A protein surface that mixes oily side chains with charged ones poses a chemical problem. A binder must cover the nonpolar parts while making up for the water it strips from the polar ones. The site considered here, on a bacterial ABM domain-containing protein, spreads such a mixture across helices, strands and loops, and the binder is a nanobody.

Target sequence: MYGLIGRMLSVDGQRDALLDLLLEGTGEMPGCVSYIVARDPKDPNGIWITEVWETQAHHMASLKLPAVQTTIAKARPIIAGFAERFETEPVLRS

Starting nanobody: DVQLQASGGGSVQAGGSLRLSCVASQNISSIISMGWYRQVPGSQRERVALIINDRITIAGSVEGRFTISRDNAKNSIYLQMNNLKPEDSAVYYCRAFNWLDYWGQGTQVTVSS

Folding the sequences together gives this model.
Amino acid sequence: MYGLIGRMLSVDGQRDALLDLLLEGTGEMPGCVSYIVARDPKDPNGIWITEVWETQAHHMASLKLPAVQTTIAKARPIIAGFAERFETEPVLRS
Amino acid sequence: DVQLQASGGGSVQAGGSLRLSCVASQNISSIISMGWYRQVPGSQRERVALIINDRITIAGSVEGRFTISRDNAKNSIYLQMNNLKPEDSAVYYCRAFNWLDYWGQGTQVTVSS
Repeated sequence: MYGLIGRMLSVDGQRDALLDLLLEGTGEMPGCVSYIVARDPKDPNGIWITEVWETQAHHMASLKLPAVQTTIAKARPIIAGFAERFETEPVLRS
Repeated sequence: DVQLQASGGGSVQAGGSLRLSCVASQNISSIISMGWYRQVPGSQRERVALIINDRITIAGSVEGRFTISRDNAKNSIYLQMNNLKPEDSAVYYCRAFNWLDYWGQGTQVTVSS
């Protein structure tokens, strides 16, 4: 299992637009076990993204998917920052 | 895969200047974020300066002293560090983010009083 926990910042007033783009482009990704986007309740521009993948290779391959590429292109102008980013080894309930 | 090569570190007296360079192995115009972080032993890396698209963010501790710039033709970013202080002594790392995270090997900056 390969996990990512990251925090992204939107341009002022664009957080919900960025959330919508992220949810739109990540619906069907091979090897994705979980993909959760969340508002940071203490920062109106803050988004937490929690990901679980079968392997790191599946995550890397997902960046080449057409839907993901479209999402990346649309999101780029409304991203203002990348903050915390952690790699994890998720342990799932058996 | 993006490889980053940082250079330009060294020793300098307080009040001096240094210019750091970071050369990327591929076209940086398509990279979402590039910038500089620094780390002293026993501490976490701290953000110094970032370019995200065309926006620049500078850490408050170095504002007015450090400037970040980009040269797309050379696939490079630079950190101009002026009026250096002993507390600026650290290993300076170049970072690139394009949904994958890439780090350079770092370059040492030592500022003596």

Residues are numbered sequentially along each chain, without an antibody numbering scheme. All structures and outcomes are computed rather than measured, with each effect resting on a structure predictor's score for the interface. Each mutant is made from, and compared with, the best design so far, called the template. Substitutions are always in the nanobody, mainly in view of the target through its three binding loops, CDR1, CDR2 and CDR3.

What does R55K do in CDR2, where Arg55 only brushes the target's Val11 and Ile79? The mutant is about level with the template by the score and is not kept. Lys55 makes no lasting contact with the target. Swapping one long, positive side chain for another probably matters little when the original is so loosely engaged.

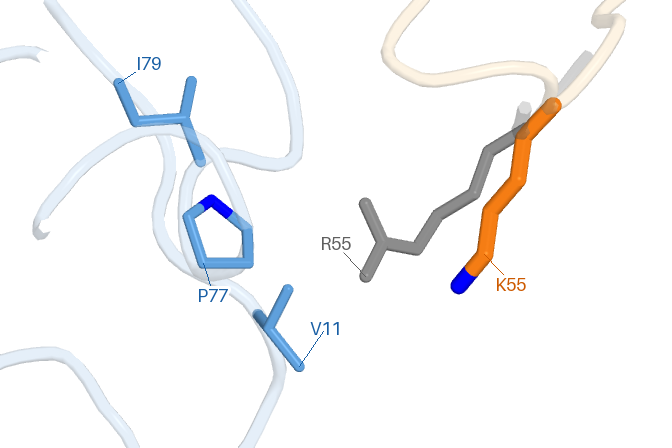
R55K is shown with target residues Val11, Pro77 and Ile79, with the old side chain in gray, the new one in orange and the target's residues in blue. Each close-up shows one of several predicted models, with close polar atoms joined by dashes; the description keeps to bonds found in a majority of the models.

Asn53, also in CDR2, rests against the target's Arg76 and hydrogen bonds to its backbone. How does N53S fare? Predicted affinity falls. The mutant cannot be placed on the target with confidence, so its contacts are unknown. Serine is polar too, but it may be too short to reach the same partner.

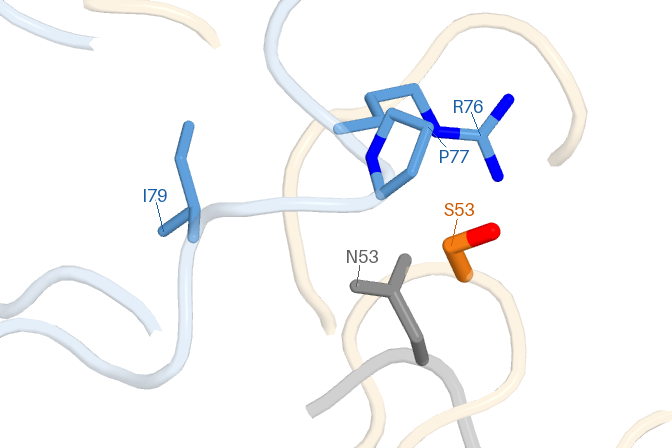
N53S is shown with target residues Arg76, Pro77 and Ile79.

In CDR1, Ser30 uses its backbone to hydrogen bond with the target's Arg76. What follows from S30Y? This mutant is inferior by the score, and no reliable binding arrangement emerges. Tyrosine has the same backbone groups, but its large ring may keep the loop from presenting them properly.

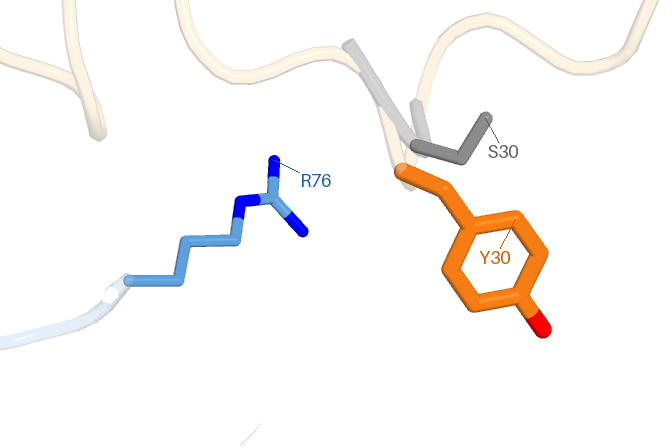
S30Y is shown beside target residue Arg76.

What happens when I52V takes one carbon from CDR2's Ile52, which lies against Ala80 and Gly81 in a target strand? Predicted affinity rises, and this mutant becomes the template. Val52 keeps both contacts, and the binder's Arg55 now meets Ala80 as well. Alanine and glycine offer a shallow surface, so a shorter branched side chain may let the loop settle closer.

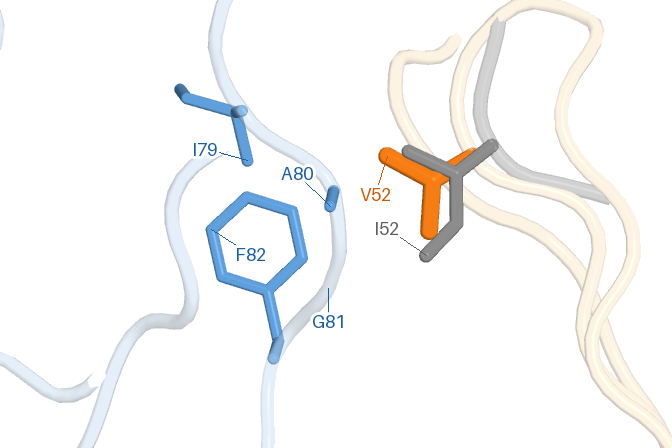
I52V is shown with target residues Ile79, Ala80, Gly81 and Phe82.

Asp101 in CDR3 touches the target's Arg85 and, in this template, forms a salt bridge with it. What is the effect of D101Y? The mutant is far inferior by the score, and its position on the target is uncertain. Tyrosine removes the negative charge and adds considerable bulk, and either change could be responsible.

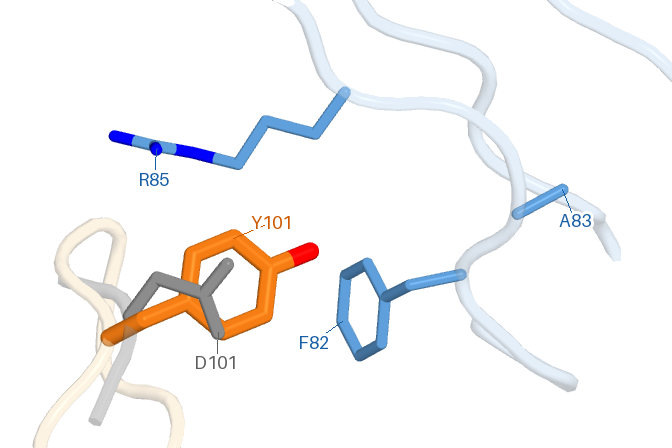
D101Y is shown with target residues Phe82, Ala83 and Arg85.

How does I31L affect CDR1, where the backbone of Ile31 hydrogen bonds to the target's Arg76? Predicted affinity is essentially unchanged, and the template stays. Leu31 makes the same bond. In this setting, moving the side chain's branch point seems to leave the backbone where it needs to be.

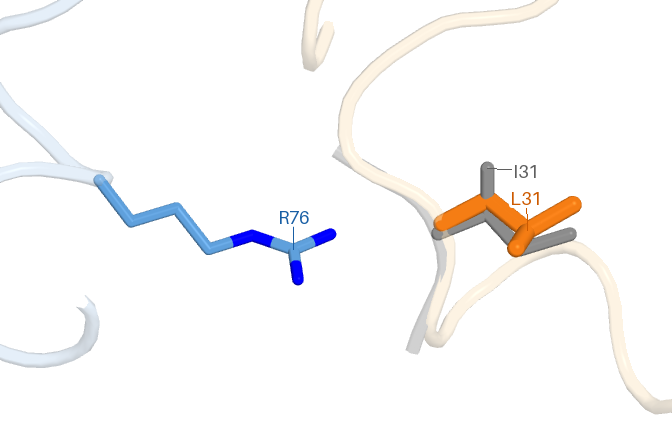
I31L is shown beside target residue Arg76.

Leu100 in CDR3 leans on Met60 and Leu63 of a target helix. What comes of L100D? Predicted affinity falls sharply, and the modelling yields no trustworthy complex. A likely reason is that aspartate gives up the nonpolar contact while putting a charge, which is costly to remove from water, against oily side chains.

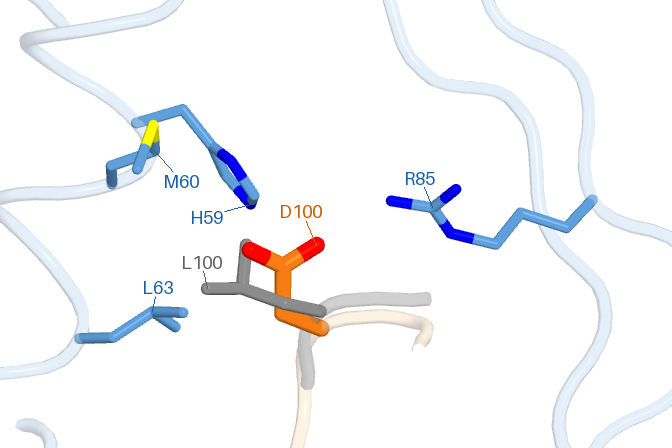
L100D is shown with target residues His59, Met60, Leu63 and Arg85.

What about I32P, at a CDR1 position where isoleucine touches both Arg76 and Phe82 of the target? By the score, the mutant is inferior. Pro32 keeps only the Phe82 contact, and the neighboring Ile31 loses its backbone bond to Arg76. Proline restricts the shape of the main chain, which probably explains why the effect spreads to the next residue.

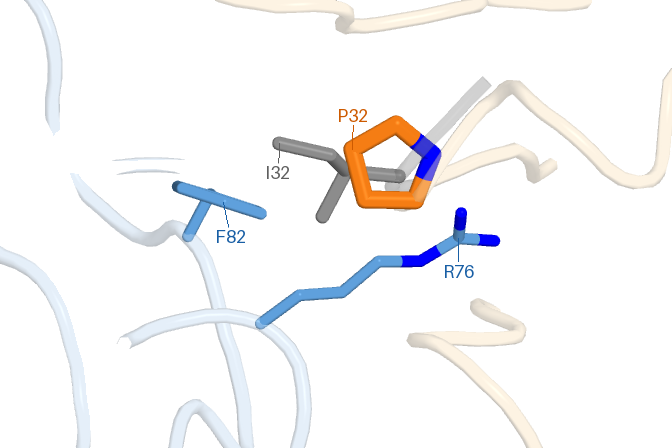
I32P is shown with target residues Arg76 and Phe82.

Ser33 in CDR1 sits against the target's Phe82. How does the design respond to S33W? Predicted affinity drops steeply, and no dependable placement is found. Two aromatic rings can stack favorably, but only if there is room, and the broad, rigid ring system of tryptophan may not fit here.

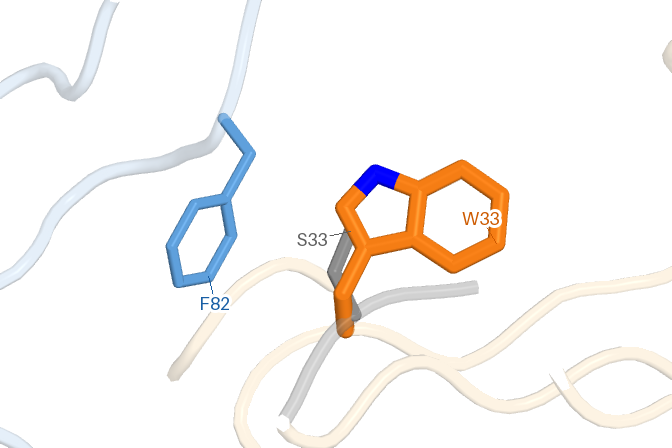
S33W is shown beside target residue Phe82.

What does L100S do at the CDR3 leucine that contacts the target's Met60 and Leu63? The mutant is inferior by the score, though by less than the aspartate version. Its binding geometry is also unresolved. Together, the two results suggest that losing the nonpolar side chain is costly in itself and that a charge adds to the cost.

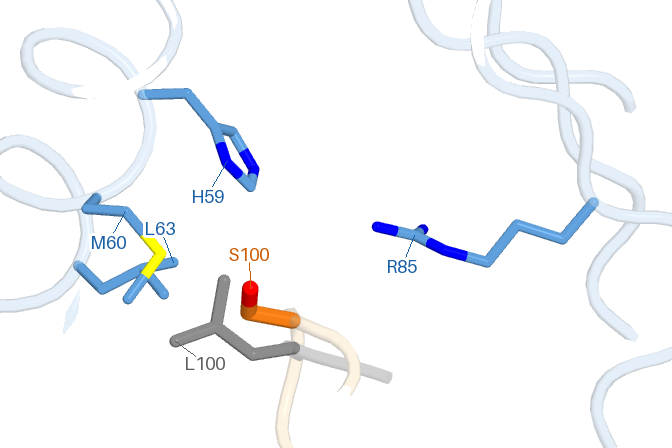
L100S is shown with target residues His59, Met60, Leu63 and Arg85.

Next door, Trp99 nestles among the target's Met8, Leu63, Ile72 and Ile79. What is the result of W99F? The mutant is superior by the score and takes over as the template, carrying I52V with it. Phe99 keeps the first three partners and trades Ile79 for Phe82. A smaller ring with no polar nitrogen may suit this hydrophobic cluster better.

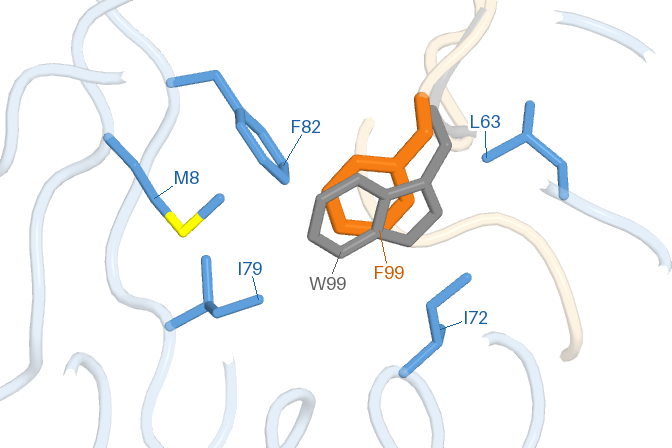
W99F is shown with target residues Met8, Leu63, Ile72, Ile79 and Phe82.

Arg55 in CDR2 now rests on the target's Ala80. Where does R55M lead? Predicted affinity falls. Met55 still touches Ala80, so the contacts do not explain the loss. Since lysine was tolerated in an earlier template, a charged or polar tip may be useful here.

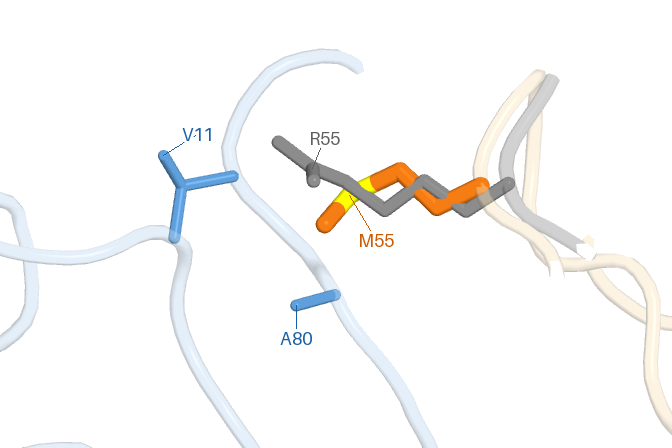
R55M is shown with target residues Val11 and Ala80.

How does I31L behave in the present template, where Ile31 of CDR1 only grazes the target's Arg76? This time the mutant is inferior by the score. Leu31 is just as marginally involved, and the contacts offer no reason for the difference. A substitution that is neutral in one background need not be neutral in another.

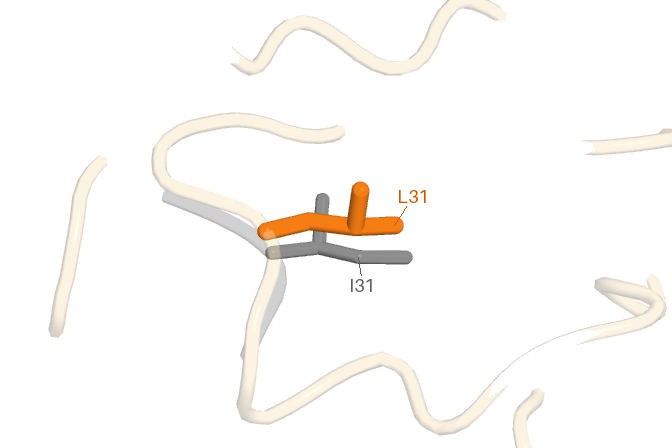
I31L is shown with no target residue near enough to be drawn.

Asn53 of CDR2 currently hydrogen bonds to the target backbone at Arg76 and Ile79. What changes with N53D? Predicted affinity holds about steady, and the substitution is not adopted. Asp53 replaces those bonds with a salt bridge to Arg76. The binder's Arg55 gains bonds to the backbone of Arg76 and Pro77 and also lies against Pro77, while Ile32 loses touch with Arg76 and Val52 with Gly81. Gains and losses appear to cancel.

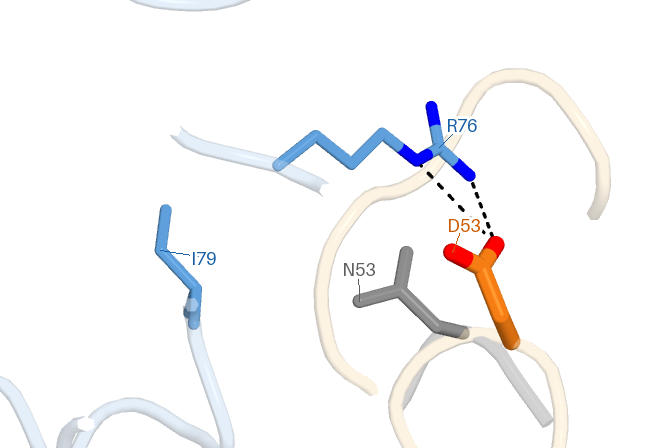
N53D is shown with target residues Arg76 and Ile79.

With Phe99 beside it, Leu100 still contacts the target's Met60 and Leu63. What does L100S do in this context? Predicted affinity falls again. Ser100 only skims His59, Met60, Leu63 and Arg85, which supports the idea that this position needs enough nonpolar bulk to reach the helix.

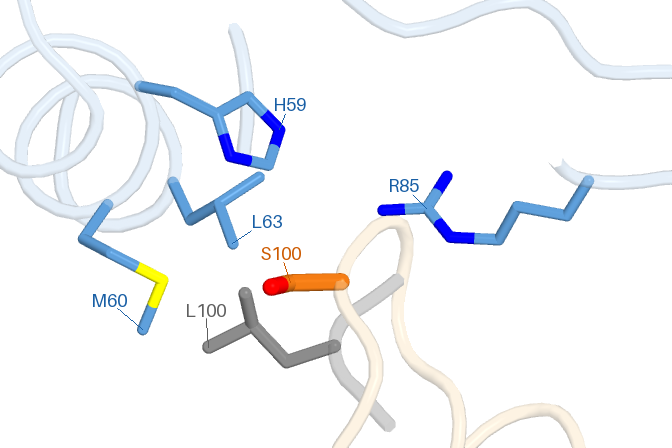
L100S is shown among target residues His59, Met60, Leu63 and Arg85.

What happens when I31W places a large ring in CDR1, where Ile31 has only a faint contact with the target's Arg76? The mutant is inferior by the score. Trp31 forms a backbone hydrogen bond to Arg76, and the binder's Asp101 gains contact with Arg85. However, Ser29 loses its own backbone bond to Arg76, and Val52 leaves Gly81. As with leucine in this template, replacing isoleucine may disturb how the loop sits.

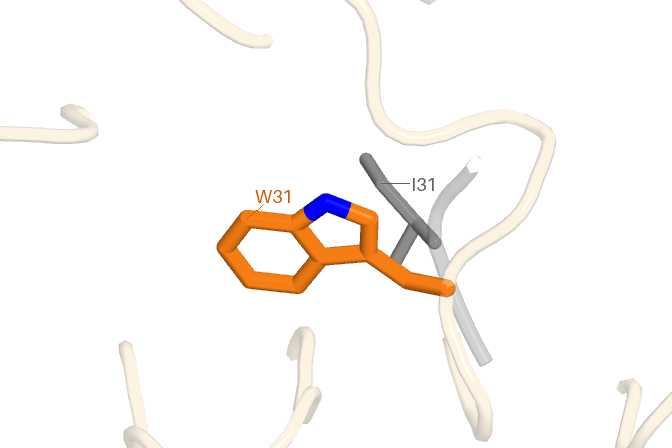
I31W is shown without target residues, as none lies close enough to be drawn.

How does S33Q alter CDR1, where Ser33 remains against the target's Phe82? Predicted affinity rises, and the mutant becomes the template. Gln33 keeps that contact and adds a hydrogen bond to the backbone of Phe82. Unlike tryptophan, glutamine is slender and flexible, which probably lets it lie along the ring and bring its amide to the strand.

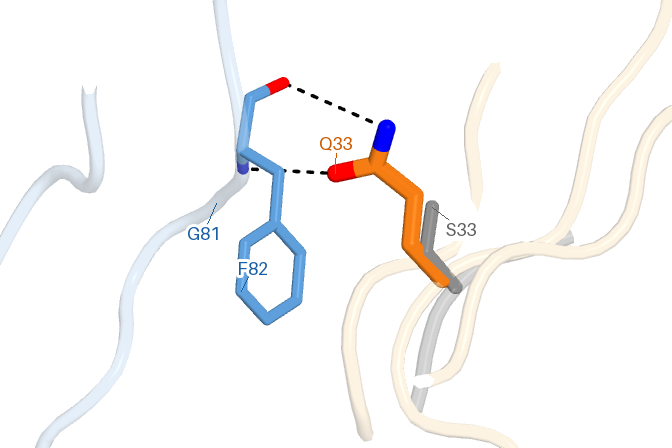
S33Q is shown with target residues Gly81 and Phe82.

Asn98 in CDR3 makes only glancing contact with the target's Leu63. What is the effect of N98G? By the score, the mutant is inferior and is not kept. Gly98 just brushes Phe82, and the binder's Asp101 gains contact with Arg85. These contacts do not account for the decline, but glycine may loosen the loop that positions Phe97, Phe99 and Leu100.

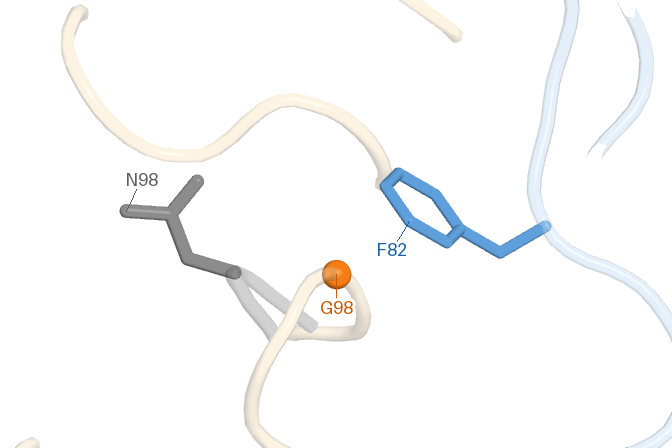
N98G is shown beside target residue Phe82.

The best design overall therefore carries I52V, W99F and S33Q, one substitution in each binding loop. It is far superior to the starting nanobody by the score, although its interface is predicted with only moderate confidence.

Final nanobody: DVQLQASGGGSVQAGGSLRLSCVASQNISSIIQMGWYRQVPGSQRERVALIVNDRITIAGSVEGRFTISRDNAKNSIYLQMNNLKPEDSAVYYCRAFNFLDYWGQGTQVTVSS

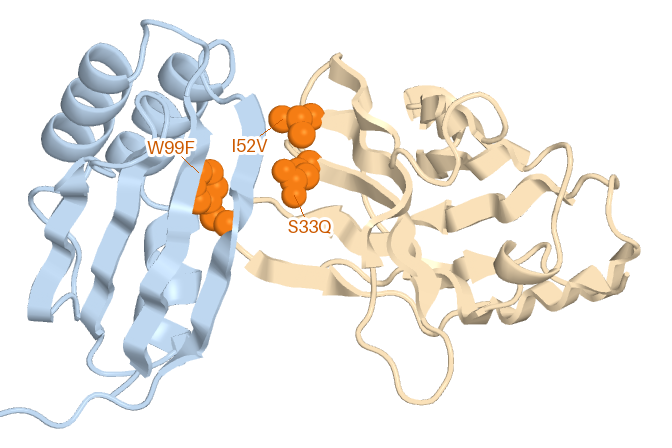
The whole final complex is shown with the target in pale blue, the binder in pale orange and the side chains that differ from the start as orange spheres.

What, then, does this target want from a binder? On its hydrophobic patch, the predictions favor nonpolar side chains of fitting size. Phenylalanine at binder position 99 meets the target's Met8, Leu63, Ile72 and Phe82, with Leu100 alongside on Leu63. The binder's Ile32 and Phe97 also surround Phe82, and a compact valine at position 52 suits the shallow stretch at Ala80 and Gly81.

For the polar contacts, the predictions favor well-placed hydrogen bonds, many involving backbone atoms. The main chain of binder residues 29 to 31 engages the target's Arg76, while Gln33 reaches the target backbone at Phe82, Asn53 at Arg76 and Ile79, and Arg55 at Ile79. Aspartate is about as good as asparagine at position 53. Asp101 is preferred to tyrosine, although its contact with the target's Arg85 comes and goes. One possible weakness remains untested: the framework's Arg70 lies near the like charge of the target's Arg76.

The predictions argue against large rings at binder positions 30, 31, 33 and 101, small polar or charged residues at 100, serine at 53 and methionine at 55. They also favor keeping Ile31 and avoiding proline at 32 and glycine at 98, where a change may reshape the loops that hold the other contacts in place.